Scientist: The target is a DUF4189 domain-containing protein from an unclassified Dyella: MRYLSRWGSIATSNTTQKMGVSFGELSQSIAQRNAMERCASPDCRIDFTYRDQCVAVAWGATYSSMSSAMTVDEASAISMKRCRKKTSDCQIVYTECSPAEQVP

The starting minibinder is: NKEYKGKSEASLNLHQFVRQSKLSKSTKKEARKVLKKFKKTDDFEETLSELKKIFAKEGVELDESIVFPQ

Predicted complex (target, then binder):
Amino acid sequence: MRYLSRWGSIATSNTTQKMGVSFGELSQSIAQRNAMERCASPDCRIDFTYRDQCVAVAWGATYSSMSSAMTVDEASAISMKRCRKKTSDCQIVYTECSPAEQVP
Amino acid sequence: NKEYKGKSEASLNLHQFVRQSKLSKSTKKEARKVLKKFKKTDDFEETLSELKKIFAKEGVELDESIVFPQ
Repeated sequence: MRYLSRWGSIATSNTTQKMGVSFGELSQSIAQRNAMERCASPDCRIDFTYRDQCVAVAWGATYSSMSSAMTVDEASAISMKRCRKKTSDCQIVYTECSPAEQVP
Repeated sequence: NKEYKGKSEASLNLHQFVRQSKLSKSTKKEARKVLKKFKKTDDFEETLSELKKIFAKEGVELDESIVFPQ
């Protein structure tokens, strides 16, 4: 039994404040390209890339936190803890998983 | 079913819309509470209905096209 890695990525723009996201992609480069395309601004940059895990993004009043872990619950706890150390009004705004894909 | 694959992005798009809107601070807080419940209930239609009512109090229109990019 073999597993192939699956990738996700997050790109952000400071001018539009949009996050472009991708998940479940076949490679790091595909994940990053798709996140950048969805961010859709000239100043977009890759902020987070992960593999075979789940991601959670927390937004607070003055700070955003992104973390990955094997589960959504764990990633969410990490991101919220980091956000709450820096600012108020923290809330999870995005979660996703890119689990490895089992092949025959 | 592909609906679950789009839910996280839909939630993110709604959070982005609320953040960028010209709603009052208290109304944004009310909207964020509705979005928190959406993650728990998975009831998209009710979530949109509630958000539209909240936005209408201040004359803001929620267009469903911003939630699900084609």

All structures and binding outcomes here are computed predictions, not measurements.

Binder S8, in the first helix, rests against target Y94 and hydrogen-bonds to the backbone of target T95. How does S8T rate for predicted binding?

Colleague: Harmful, most likely. Threonine still meets Y94 but loses the hydrogen bond, and a new salt bridge from binder R32 to target D89 doesn't compensate. The extra methyl probably keeps the hydroxyl out of position.

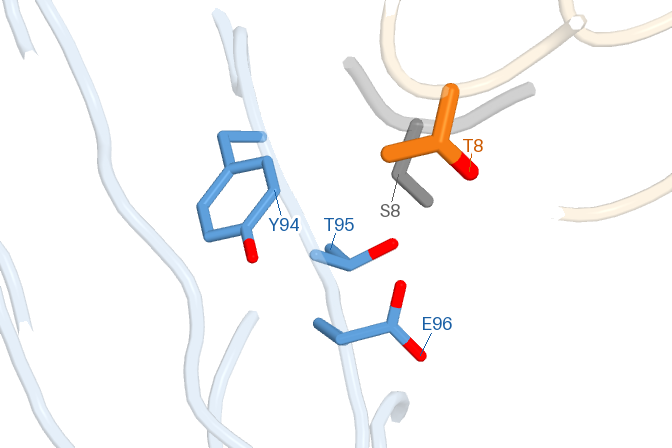
S8T beside target Y94, T95 and E96, with the old side chain gray, the new one orange and target residues blue. Dashes in these pictures mark polar contacts in a single prediction; a bond that most other predictions lack is treated as absent in the text.

Scientist: Binder R19, further along that helix, lies against target W59. If we swap in S8R and R19L together, does the modelled hold change?

Colleague: Yes, it loosens greatly, and no reliable pose emerges. Arginine may be too long for the serine's place, but either substitution could be responsible.

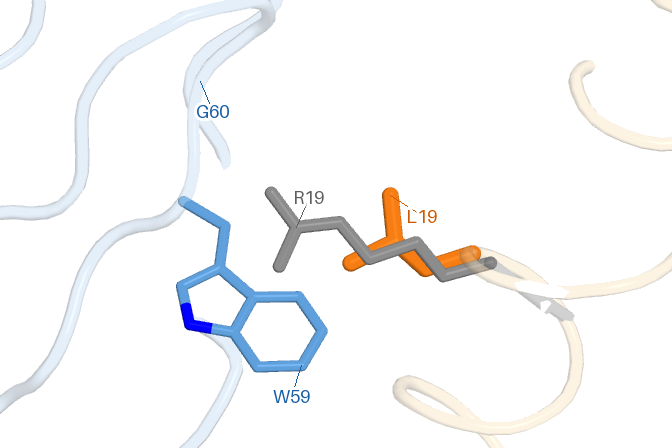
R19L near target W59 and G60, with the variant overlaid on the parent's pose.

Scientist: Binder L12, also in the first helix, sits among target M19, W59 and Y94. How would you characterise the impact of L12I on the bound state?

Colleague: It is predicted to be severely destabilised, with no dependable placement. Isoleucine is just as hydrophobic but branches next to the backbone, so this patch seems to select for shape.

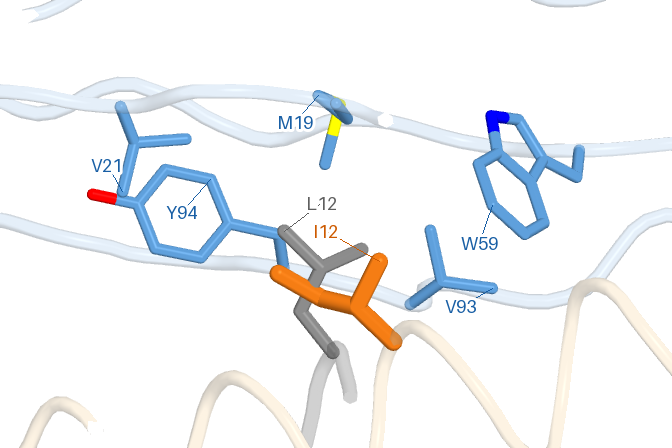
L12I among target M19, V21, W59, V93 and Y94.

Scientist: Binder Q16, a turn past L12, touches target K18 and W59. Does Q16R, paired with S8H at the serine by Y94, do anything to predicted binding?

Colleague: Yes, it weakens it, and the pose is uncertain. Histidine may crowd the serine's site, or arginine may be repelled by K18; the pair can't tell us which.

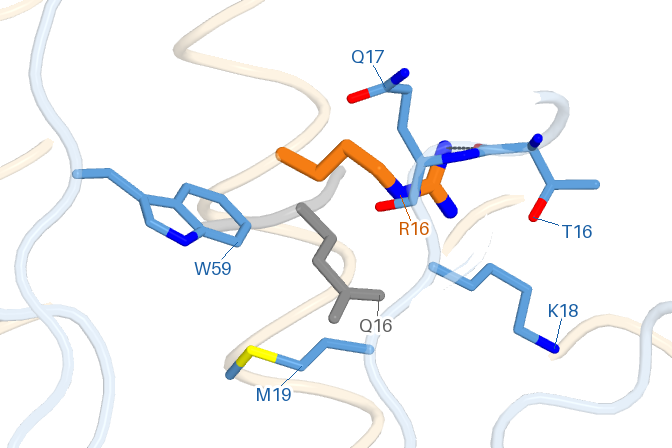
Q16R near target Q17, K18, M19 and W59.

Scientist: Take binder S8 and R19 again, against target Y94 and W59 respectively. Does S8Y with R19K improve the modelled fit?

Colleague: No, predicted binding gets much worse, with no trustworthy pose. Lysine keeps the charge but lacks arginine's flat end for lying on a ring, while tyrosine is far bulkier than serine. Either could matter.

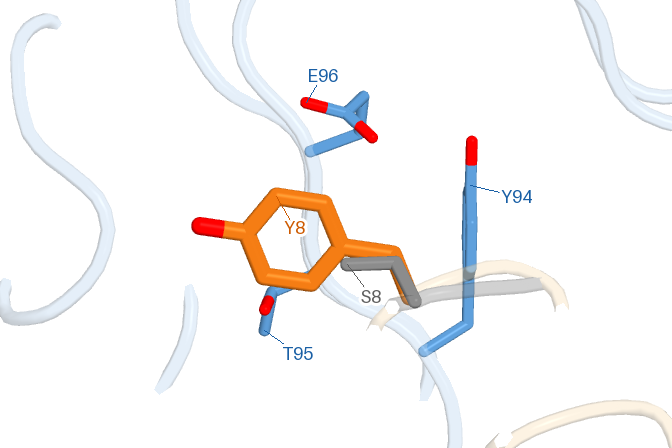
S8Y near target Y94, T95 and E96, with the variant overlaid on the parent's pose.

Scientist: Binder H15, mid-helix, contacts target Q91 and V93. Is predicted binding impaired by H15V together with R19Y, which replaces the arginine on W59?

Colleague: Yes, badly, and the binder has no clear placement. Both substitutions remove polar nitrogen groups from one helix face, but their effects can't be separated.

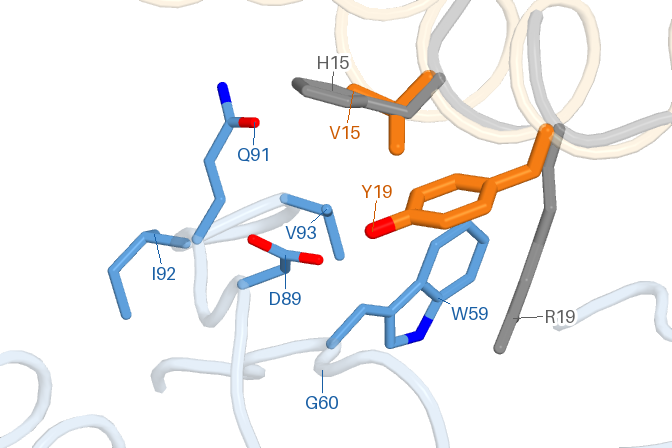
H15V and R19Y near target W59, Q91 and V93, with the variant overlaid on the parent's pose.

Scientist: Binder N13, in the first helix, has no consistent contact with the target. How do you rate N13Q?

Colleague: Beneficial, according to the prediction, so this variant becomes the parent. Glutamine just grazes target M19. That explains little, though its longer reach and greater liking for helices may both help.

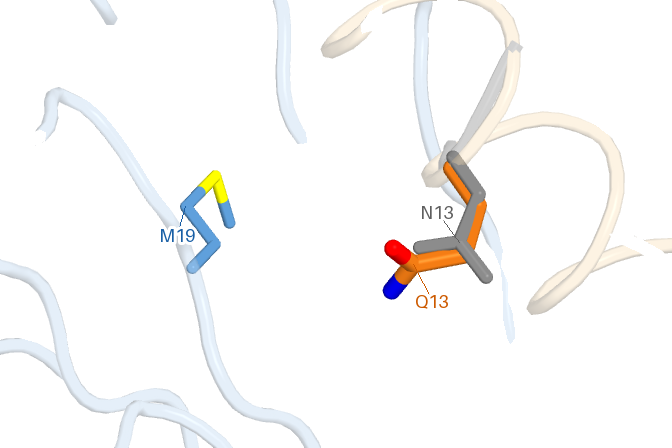
N13Q beside target M19.

Scientist: In the second helix, binder R32 hydrogen-bonds through its backbone to target Q91. With R32G, does the modelled binder hold on any differently?

Colleague: Yes, it is expected to hold less well. The backbone bond survives, and binder K39 gains one to the backbone of target I92, so the contacts don't explain the loss.

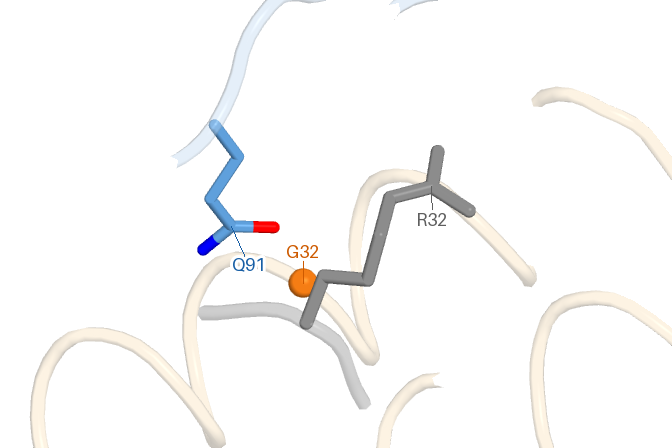
R32G beside target Q91.

Scientist: And what does R32F, at that same arginine by Q91, do to the bound state?

Colleague: It destabilises it in the prediction. The ring leans on Q91, but the backbone bond goes, as does one from binder Q16 to the backbone of target M19. Since glycine also does worse, arginine's charge may be useful here, near target D89.

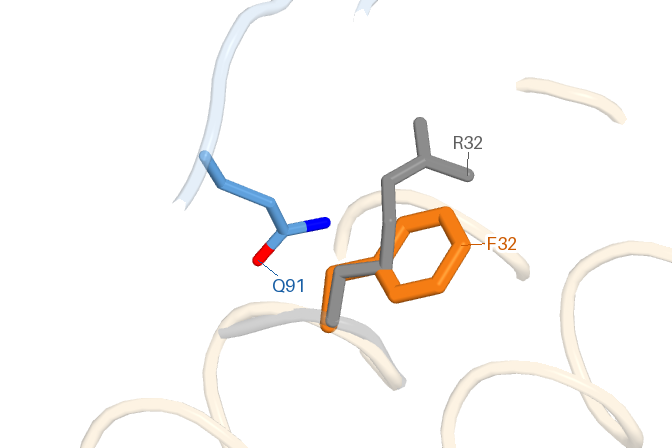
R32F beside target Q91.

Scientist: Back at binder S8, with its hydrogen bond to target T95, does S8V do anything to predicted binding?

Colleague: Yes, it weakens it sharply. Valine touches target Y94 but has no hydroxyl for that bond, and the pose shifts. Binder R19 finds the backbone of target G60, while binder L12 leaves Y94 and binder Q16 leaves target K18 and M19. Serine's small, unbranched hydroxyl side chain probably keeps the helix in register.

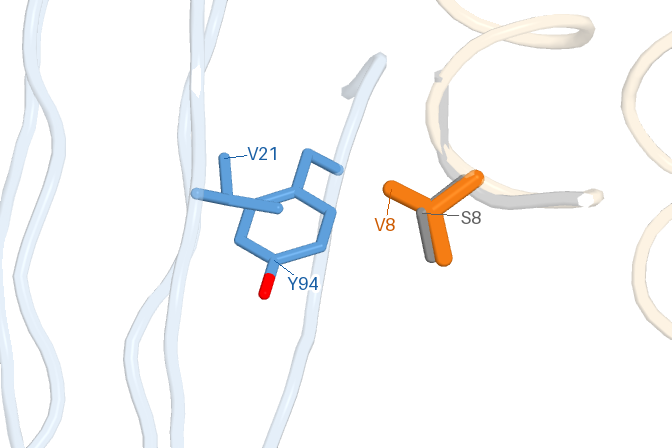
S8V near target V21 and Y94, with the parent overlaid on the variant's pose.

Scientist: Binder Q20, late in the first helix, hydrogen-bonds to the backbone of target T16 in the parent. Does Q20G improve the modelled fit?

Colleague: Yes, predicted binding improves greatly, and this is the new parent. Glycine only brushes target Q17, but elsewhere binder E9 meets target V21, binder S11 bonds to the backbone of target V93, and binder L12 reaches target V57. Binder Q16 gives up target K18 and M19, and binder R32 its bond to target Q91. Removing the side chain may let the helix settle better against the target's strands.

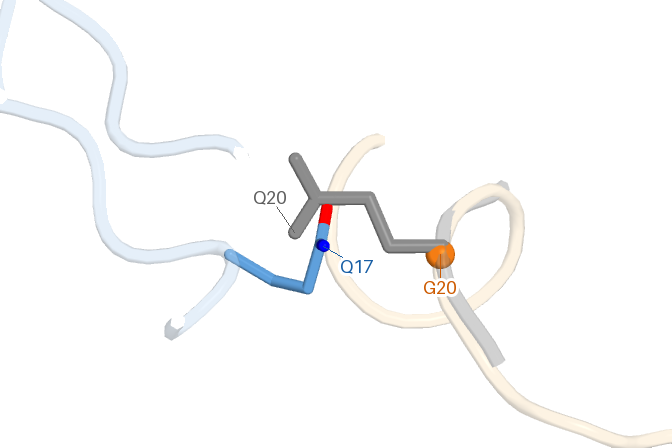
Q20G near target Q17, with the parent overlaid on the variant's pose.

Scientist: Binder F17, in the same helix, makes only glancing contact with target Q17. Is predicted binding impaired by F17R?

Colleague: Yes, heavily. Arginine finds no lasting partner and the pose moves. Some earlier contacts return, but binder S11, L12 and Q13 lose their links to target V93, V57 and Q17 respectively. The phenylalanine may be supporting the binder's own fold.

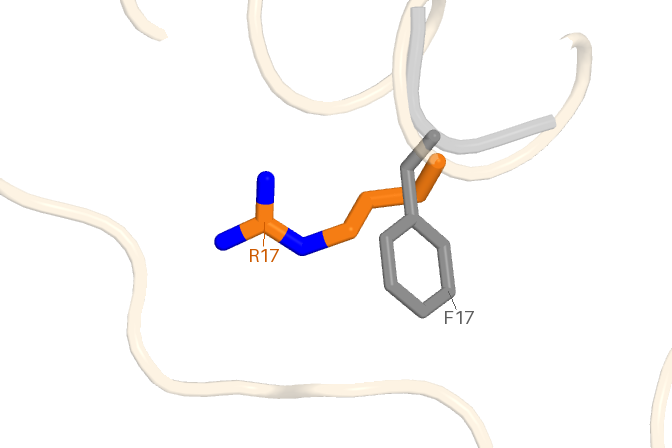
F17R, with the parent overlaid on the variant's pose and no target residue near enough to draw.

Scientist: Binder G6, in the loop before the first helix, has no regular target contact. How does G6D rate?

Colleague: Very harmful, by the prediction. Aspartate lands near target E96, and the like charges probably repel. Binder H15 picks up target Q91, but binder L12 loses target V57.

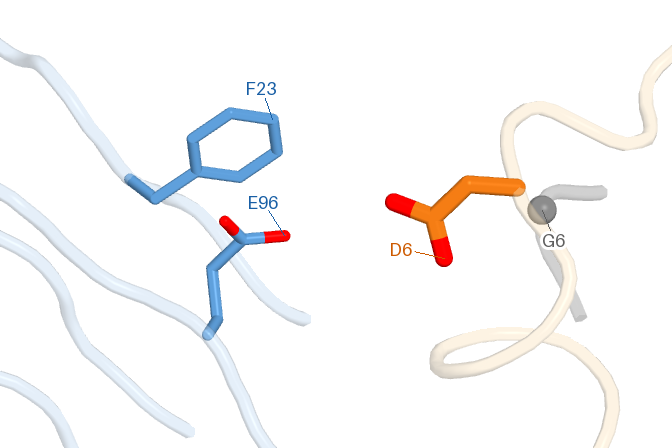
G6D near target F23 and E96.

Scientist: Binder H15 now lies against target W59 and V93. If we swap in H15F, does the modelled hold change?

Colleague: Yes, it is predicted to be far weaker. Phenylalanine keeps those neighbours and adds target Q91, while binder K36 loses Q91. The larger ring may displace the lysine, or histidine's polarity may be needed.

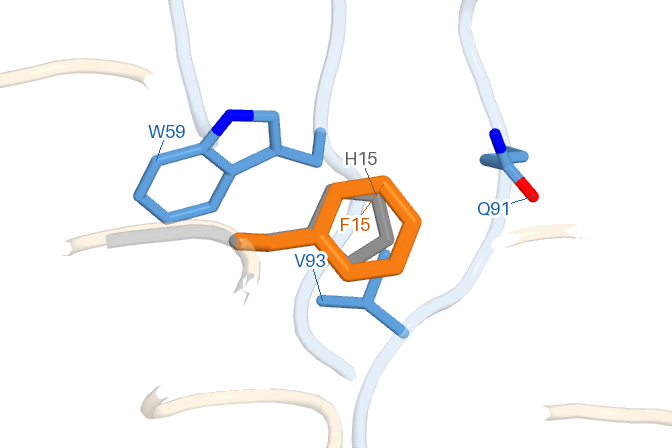
H15F among target W59, Q91 and V93.

Scientist: In this parent, binder L12 touches target V57 as well as M19, W59 and Y94. How does L12I affect the bound state here?

Colleague: It is again strongly destabilised in the prediction, without a credible pose. Getting that result in both backgrounds suggests the site really does favor leucine's shape.

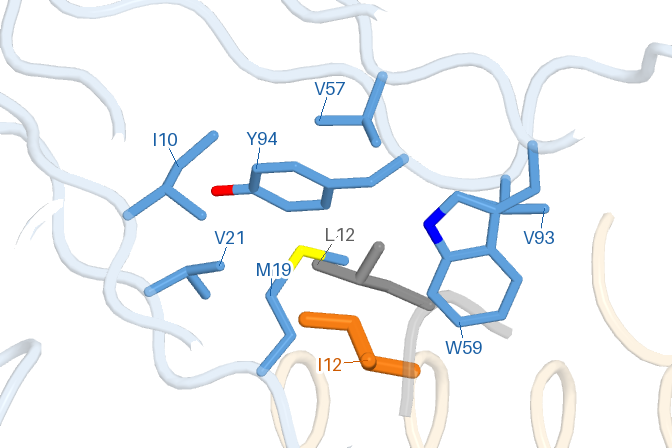
L12I among target M19, V57, W59 and Y94.

Scientist: Does L12Y, in that same hydrophobic patch, do anything to predicted binding?

Colleague: Yes, it weakens it greatly. Tyrosine keeps leucine's neighbours, reaches target I10 and forms a backbone-to-backbone bond with target V93. Binder R32 regains target Q91 but leaves A61, binder Q13 loses target K18, and binder R19 loses its hydrogen bond to target S64. The bulky ring probably pushes the rest of the interface out of place.

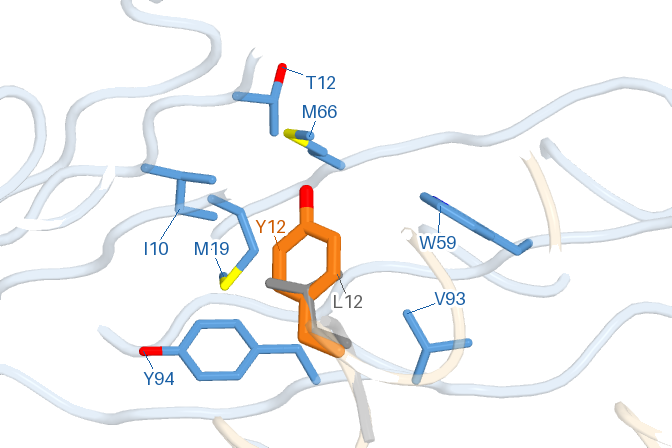
L12Y among target I10, M19, W59, V93 and Y94.

Scientist: Binder K36, in the second helix, lies along target Q91. Does K36T improve the modelled fit?

Colleague: No, predicted binding is much worse. Threonine hydrogen-bonds to Q91, and bonds form to the backbones of target V93 and G60, but binder L12 loses target V57 and binder R32 loses target A61. The short, branched side chain may draw the helices into a poorer arrangement.

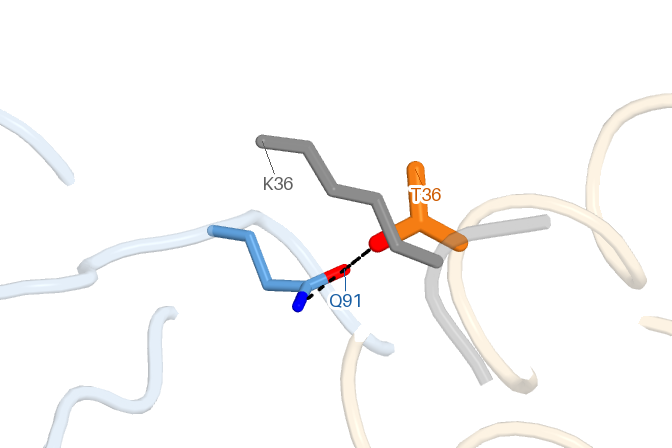
K36T beside target Q91.

Scientist: Binder Q16 now contacts target T12, Q17, M19 and W59, with a hydrogen bond to Q17. Binder P69, in the tail loop, has no steady partner. Is predicted binding impaired by Q16F with P69V?

Colleague: Not at all; it is expected to be stronger, and both substitutions enter the parent. Phenylalanine gives up the hydrogen bond and M19 but covers target T12, S13, Q17 and W59, while valine stays clear of the target. Burial of the ring is a plausible reason, though neither substitution appears alone.

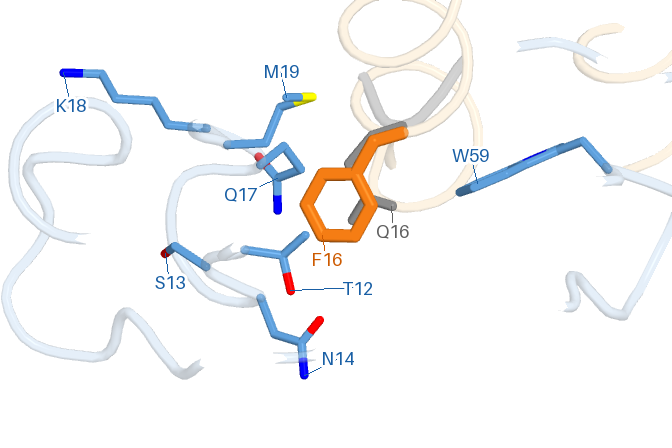
Q16F among target T12, S13, Q17 and W59.

Scientist: With binder L12 in its hydrophobic patch and binder F16 against target W59, how do you rate L12W plus F16A?

Colleague: Very harmful, the prediction says. Tryptophan spreads to target I10, V21, M66 and V93, while alanine keeps only W59. Binder H15 gains target Q91, but binder S11, Q13 and R19 lose target V93, K18 and S64 respectively. Crowding would fit the tyrosine result, but losing the phenylalanine could matter as much.

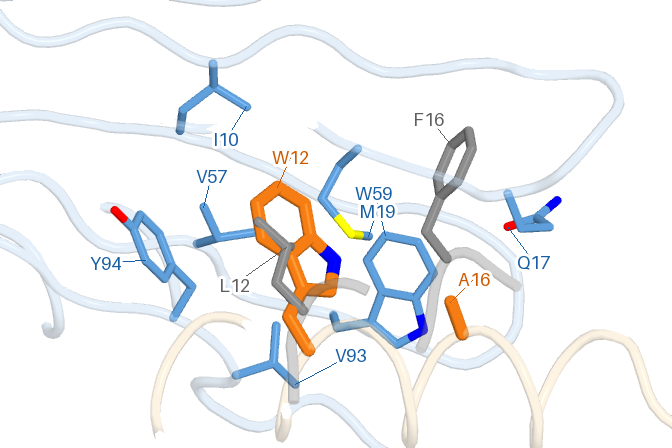
L12W and F16A near target I10, Q17, M19, V57, W59 and Y94.

Scientist: Which design comes out best overall?

Colleague: The one carrying N13Q, Q16F, Q20G and P69V. It has a confidently modelled interface and is predicted to bind far better than the start: NKEYKGKSEASLQLHFFVRGSKLSKSTKKEARKVLKKFKKTDDFEETLSELKKIFAKEGVELDESIVFVQ

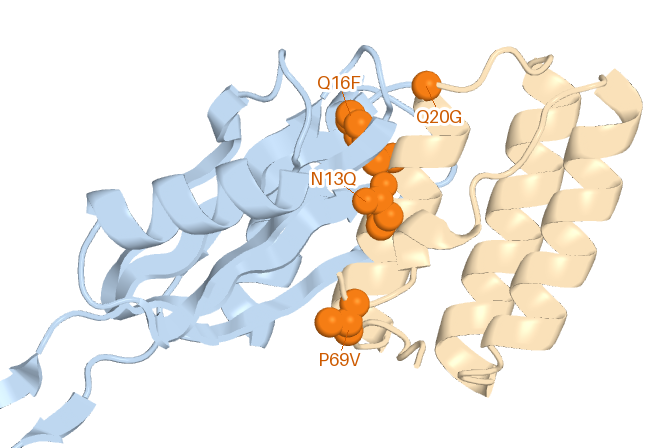
The whole final complex, with the target pale blue, the binder pale orange and side chains that differ from the start as orange spheres.

Scientist: So what does this target want from a binder?

Colleague: The predictions favor a helix laid across its strands, with leucine at binder position 12 fitted among target M19, V57, W59 and Y94. Small serines at binder positions 8 and 11 bond to the backbone of target T95 and V93, and binder E9 rests on target V21. Binder H15, F16 and R19 surround target W59, with the arginine also bonding to target S64. Glutamine at binder position 13 reaches the backbone of target Q17 and M19, and glycine is favored over glutamine at binder position 20. The second helix contributes long, basic side chains: R32 to target D89, K36 to target Q91 and K39 to the backbone of target I92.

The predictions argue against branching or bulk at binder positions 8 and 12, an acid near target E96, arginine in place of binder F17, phenylalanine in place of binder H15, and giving up binder R32 or K36. Extra contacts at one position are a poor guide when they cost the fit elsewhere.